# Mutating a nanobody against a Gordonia TY-Chap protein

The target is the TY-Chap C-terminal domain-containing protein from Gordonia.

Target sequence: MEYRNQLESLMTLTAEQVDQACAGERINALVTLCYDEYLELRELAEEERANDADDRYAFYLQEASAWRDTARLLREIQAGGAATERAARSA

Starting nanobody, numbered sequentially along the chain: QVQLQESGGGLVQPGGSLRLSCAASGFTISNNNMSWVRQAPGEGREWVSVITARNGNTYYVDSVKGRFTIARDNVKNTLYLLMDSLKSDDTAVYYCAKGRGGRLYKDADYWGQGTQVTVSS

Folding the sequences together gives this model.
Amino acid sequence: MEYRNQLESLMTLTAEQVDQACAGERINALVTLCYDEYLELRELAEEERANDADDRYAFYLQEASAWRDTARLLREIQAGGAATERAARSA
Amino acid sequence: QVQLQESGGGLVQPGGSLRLSCAASGFTISNNNMSWVRQAPGEGREWVSVITARNGNTYYVDSVKGRFTIARDNVKNTLYLLMDSLKSDDTAVYYCAKGRGGRLYKDADYWGQGTQVTVSS
């Protein structure tokens, strides 16, 4: 499965981090990074909602969800790597 | 080295129009959230607009919605702010700012020197 295009379209990880993820490297560290960014951006969004700043709220929610989606893709790569490795040995 | 240089400011009458430019070097503007921020005399900085890297979505402070348009030209690596129906309250120094990782201007890595916009009758 080609996850590179999906990760690149989210524009959260750096190019080096995308390379690491696609090589199956540092996945746990990258997932932790994504959740940290997600939580911080959600806090910023809530602060803007409290100040009735609709566009800033929407901006932060969009950016937070991109980090959440990135973490989900990283977990799929991690799980899929095991399945792909088994399939390759069967071929 | 990352550099941002604003231009296009000036003196205009209420109802007038201006186009601000922000020439970027040392990085690709389409890979970054890019913002316009303004500072009126004696006041703090006010976020005006952002265009996102991911999908080019645009967001504006309420006071400028429908009057200002943020845009970018990826070939020229230049950010724009198209200002129509200008009001005296828009008088400020306008800065462009490079954001990182989904942040607004407060966490911006780099700022330009600013360009003055004065709206006066």

Every structure here, and every verdict on whether a mutation helps or harms binding, is computed rather than measured.

## T52F, A53I, N55A and G102I

Are T52F, A53I, N55A and G102I likely to strengthen binding? No, they probably weaken it greatly. In the parent sequence, the best design so far, CDR2 residues T52 and A53 rest against the target's F59 and M11, respectively, and N55 hydrogen-bonds to target Q62. G102 in CDR3 only grazes the surface. The larger side chains may crowd the interface, but this design cannot be placed reliably on the target, so the cause is uncertain.

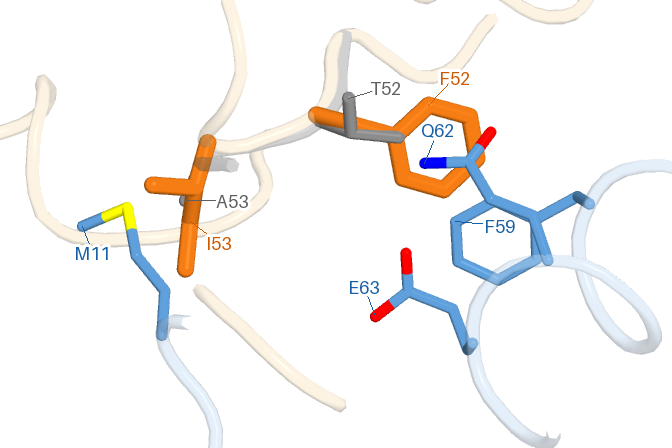
T52F and A53I overlaid on the parent's pose near target M11 and F59, with old side chains gray, new ones orange and target residues blue. Throughout, dashed lines are the polar contacts of just the one model drawn; a bond that most other predictions lack is treated as absent in the text.

## T28D, N55L, G101S and L104Y

What do T28D, N55L, G101S and L104Y do to affinity? They lower predicted affinity sharply, leaving no dependable model of the complex. Binder T28 and G101 have little contact to lose. Leucine, however, cannot reproduce N55's hydrogen bond, and tyrosine may fit poorly where CDR3's L104 nestles against target R56, F59 and Y60.

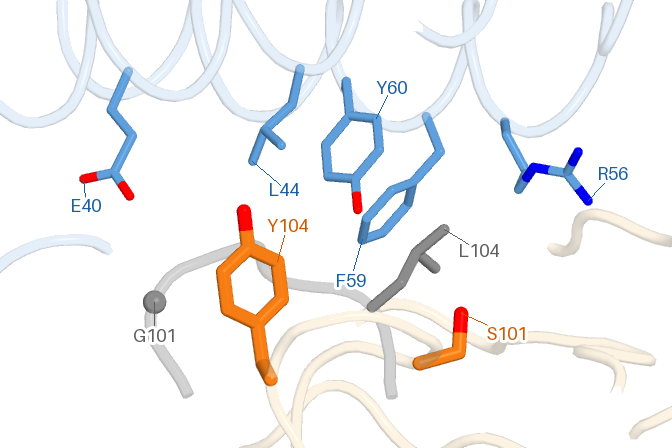
L104Y and G101S overlaid on the parent's pose, with target R56, F59 and Y60.

## R54F and N55S

How do R54F and N55S affect binding? They are predicted to impair it severely. The parent's R54, in CDR2, touches target L10 and M11, hydrogen-bonds to the L10 backbone and forms a salt bridge with target E63. A phenylalanine side chain can make neither polar link. That is a plausible cause, although N55 changes too and the new binding geometry is unresolved.

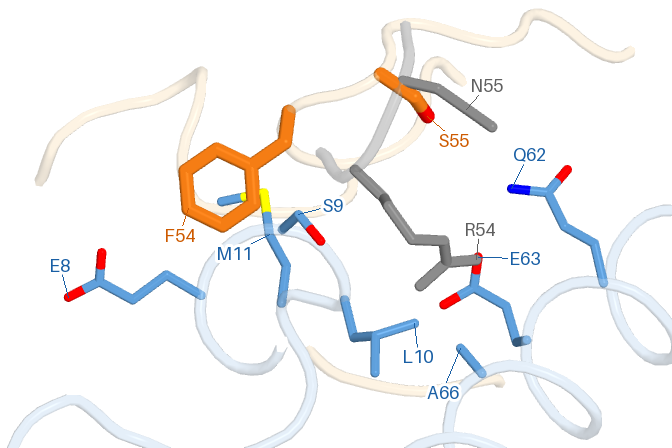
R54F and N55S overlaid on the parent's pose near target L10, M11, Q62 and E63.

## T52V

Is T52V likely to strengthen binding? Yes, it probably does. Valine replaces threonine's hydroxyl with a methyl group, keeping the contact with target F59 and adding one with Q62. Binder Y59 also settles against Q62, while binder N57 loses its hydrogen bond to that residue and A53 eases off target M11. A small nonpolar side chain seems to suit this stretch of target helix, and V52 joins the parent sequence.

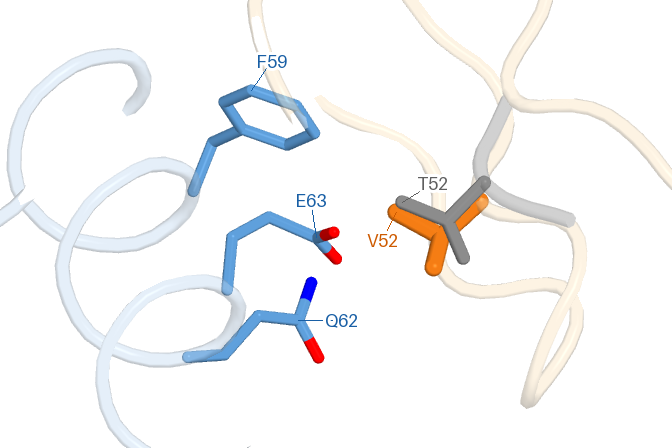
T52V beside target F59, Q62 and E63.

## R54Y and Y105Q

What do R54Y and Y105Q do to affinity? They reduce it greatly in the prediction. Tyrosine at 54 lies against target S9 and L10 but gives up arginine's backbone hydrogen bond and its salt bridge to target E63. CDR3 position 105 has no lasting contact before or after, so suspicion falls mainly on the missing arginine.

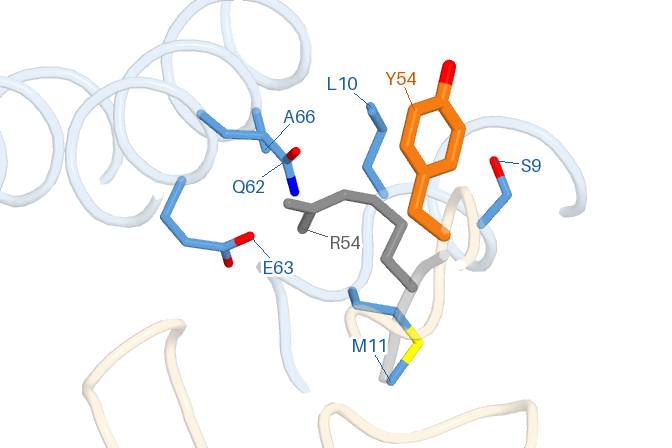
R54Y beside target S9, L10 and E63.

## N33F, V52A, T58G and L104I

Can you explain what N33F, V52A, T58G and L104I do to binding? They are expected to impair it badly, and no trustworthy pose emerges. Phenylalanine cannot keep the hydrogen bond from CDR1's N33 to target E63, alanine offers target F59 less surface than valine, and isoleucine reshapes the packing at 104. Binder T58 merely brushes target D55. Any of these changes could contribute.

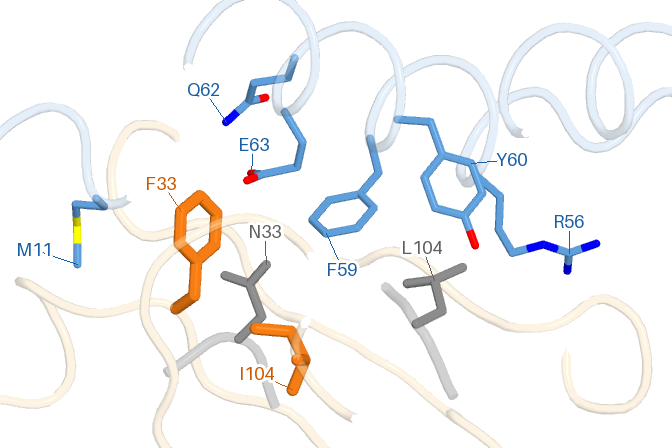
N33F and L104I with target R56, F59, Y60 and E63.

## G101P and Y105D

Are G101P and Y105D likely to strengthen binding? Yes, that is the prediction. The binder's new D105 forms a salt bridge with target R56, whereas tyrosine has no regular partner. P101 makes no persistent contact, though proline may stiffen CDR3. Hydrogen bonds appear from binder R54 to target Q62 and from the L104 backbone to target Y60, while binder Y59 loses its bond to Q62. Neither mutation can be credited alone, and both are carried forward.

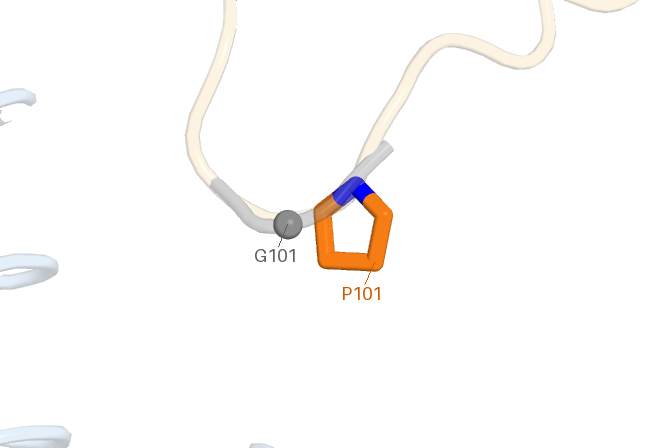
G101P, with no target residue near enough to draw.

## T28S, A53G, N55D and G99P

What do T28S, A53G, N55D and G99P do to affinity? They raise predicted affinity, though their own contacts do not explain why. Binder positions 28 and 99 stay out of steady contact, 53 still only skims target M11, and 55 loses its hydrogen bond to target Q62.

The loops may instead settle differently: binder R54 now touches target M11 and A66, and P101 reaches target T12. Meanwhile, binder R103 loses its contact with target L41, and L104 its backbone bond to target Y60. All four mutations enter the parent sequence.

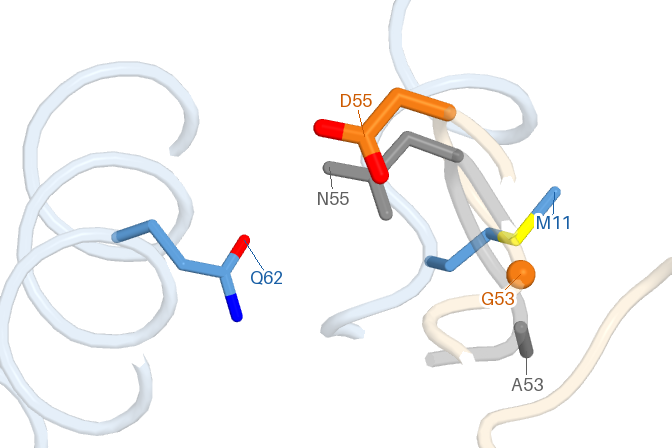
A53G and N55D near target M11 and Q62.

## S30I, V50M, R54S and R103M

How do S30I, V50M, R54S and R103M affect binding? They severely impair predicted binding, and the nanobody's placement becomes uncertain. Two binder arginines that pair with target glutamates disappear: R54 with E63, and CDR3's R103 with E37 and E40. Losing these charges probably hurts on so acidic a surface. Methionine may also disturb V50's fit against target F59, while S30 hardly meets the target.

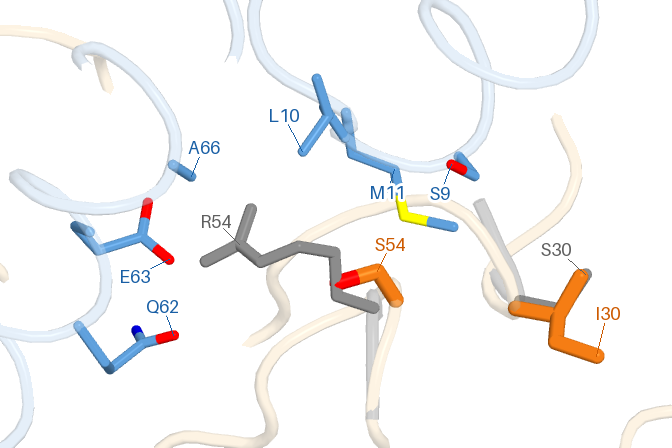
R54S and S30I overlaid on the parent's pose near target L10, M11 and E63.

## N31G, Y59W, G102E and R103M

Are N31G, Y59W, G102E and R103M likely to strengthen binding? No, they probably make it far weaker. Binder N31 is peripheral, but Y59 lies across target D55, A58 and F59, where tryptophan may be too bulky. G102, whose backbone hydrogen-bonds to target E63, becomes acidic just as R103's positive charge is removed. Repulsion is plausible, but there is no reliable pose to confirm it.

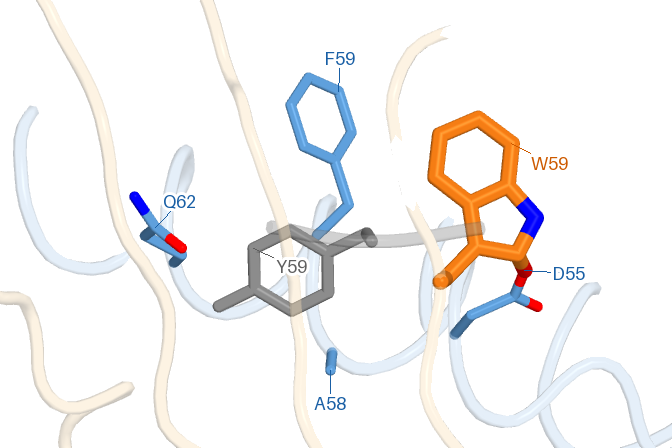
Y59W beside target D55, A58, F59 and Q62.

## N33K, R54W, P101M and L104Y

What do N33K, R54W, P101M and L104Y do to affinity? Computed affinity falls steeply. All four binder positions engage the target in the parent: N33 and R54 bond to E63, P101 sits against T12 and W67, and L104 meets R56, F59 and Y60. Without a convincing model of the new complex, the blame cannot be divided.

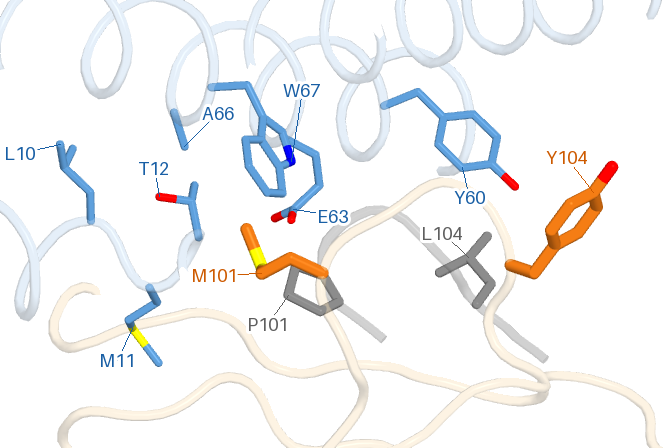
P101M and L104Y with target T12, Y60 and W67.

## R54W

Can you explain what R54W alone does to binding? It is predicted to impair it greatly. Tryptophan retains only the contact with target M11, losing the E63 salt bridge, the hydrogen bonds to L10 and Q62, and the packing against L10 and A66. Binder P101 also slips off target W67. An aromatic ring appears to be a poor substitute for arginine's flexible reach and charged tip.

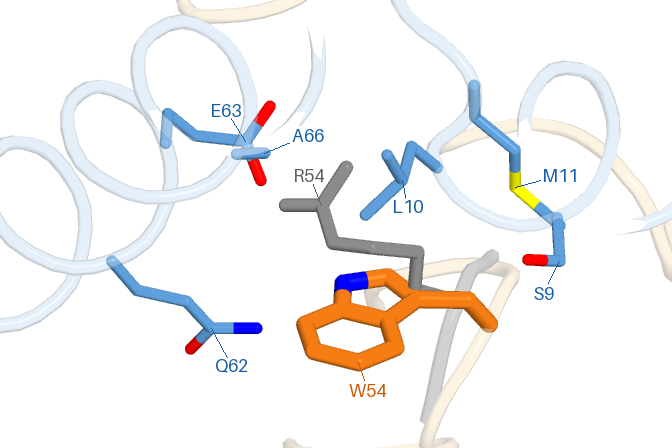
R54W among target L10, M11, Q62, E63 and A66.

## R54N and P101S

Are R54N and P101S likely to strengthen binding? No, a large loss is expected. Asparagine hydrogen-bonds to the backbone of target S9 and touches M11, but it is short and neutral, and the E63 salt bridge disappears. Serine lacks proline's packing against target T12 and W67. Binder Y59 regains its hydrogen bond to target Q62, apparently too little to compensate.

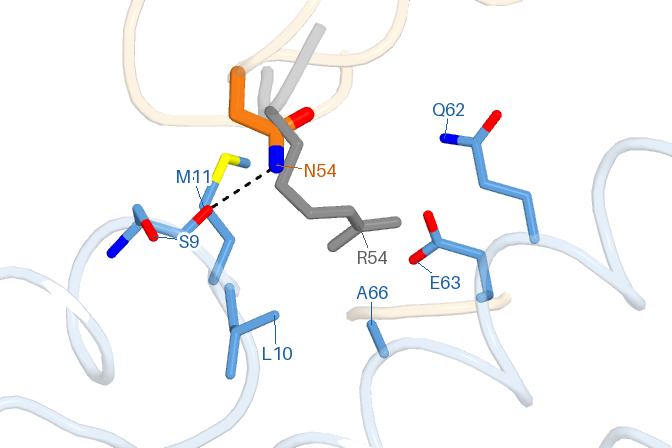
R54N near target S9, M11 and E63.

## G102Y

What does G102Y do to affinity? It lowers predicted affinity. The tyrosine spreads over target E37, E40, L41 and L44, and binder N33 gains contact with target F59. However, the backbone bond from 102 to target E63 goes, as does R103's salt bridge to target E37. Binder R54 and P101 also lose their packing against target M11 and T12, respectively. The added surface seems to be worth less than the interactions it displaces.

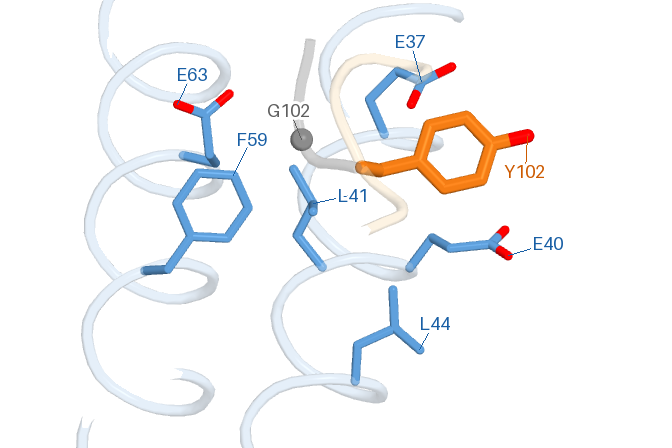
G102Y beside target E37, E40, L41 and L44.

## S30N, R54N, P101S and L104D

How do S30N, R54N, P101S and L104D affect binding? They impair modelled binding heavily, and no clear pose is found. The design repeats the unfavorable R54N and P101S pair, alters the peripheral S30, and puts a charge where L104 meets the rings of target F59 and Y60. Burying aspartate there would probably add to the cost.

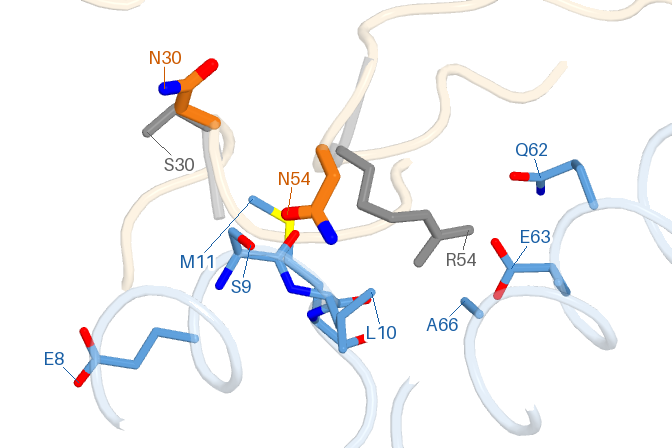
R54N and S30N overlaid on the parent's pose near target S9, L10, M11 and E63.

## L104W

Is L104W likely to strengthen binding? No, it probably weakens it. Leucine fits against target R56, F59 and Y60, whereas tryptophan holds no consistent contact, and binder P101 loses its packing against target W67. The larger ring may simply not fit the space.

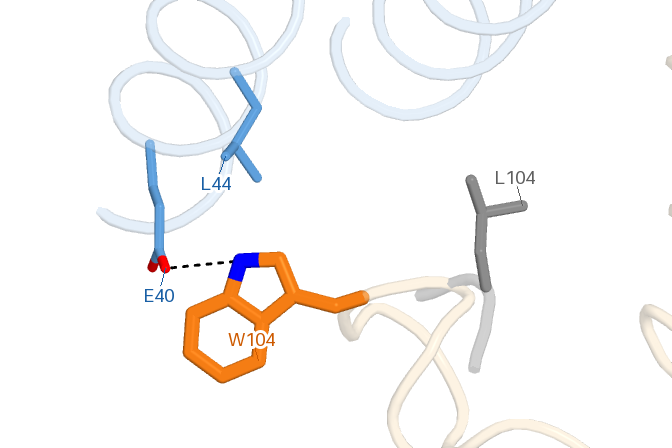
L104W with target E40 and L44, the parent binder overlaid on the new pose.

## T28S, T52V, A53G, N55D, G99P, G101P and Y105D together

The best design overall carries these seven mutations. It is predicted to bind far better than the starting nanobody, and its interface is modelled with confidence.

Final sequence: QVQLQESGGGLVQPGGSLRLSCAASGFSISNNNMSWVRQAPGEGREWVSVIVGRDGNTYYVDSVKGRFTIARDNVKNTLYLLMDSLKSDDTAVYYCAKPRPGRLDKDADYWGQGTQVTVSS

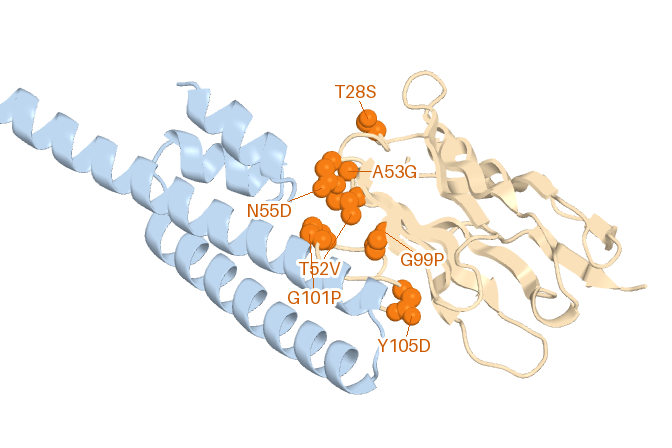
The final complex, with the target pale blue, the binder pale orange and side chains that differ from the start as orange spheres.

The predictions favor a binder that pairs arginines with the target's glutamates and surrounds target F59 with nonpolar surface. The clearest preference is for binder R54, which links target E63 and Q62 to the loop at L10 and M11. Every design replacing it fares far worse, whether the substitute is aromatic or small and polar. Binder R103 pairs with target E37 and E40, though it is never mutated alone.

Around target F59, the favored binder residues are the compact V50, V52 and L104, together with the ring of Y59. Binder N33 and the G102 backbone hydrogen-bond to target E63, while P101 rests on target T12 and W67. From the framework, W47 meets target R56, and Y60 and K65 hold target D55.

The predictions argue against removing the interface arginines or forcing large aromatic rings into positions 54, 102 and 104. They favor modest changes, such as valine at 52, that preserve the salt bridges.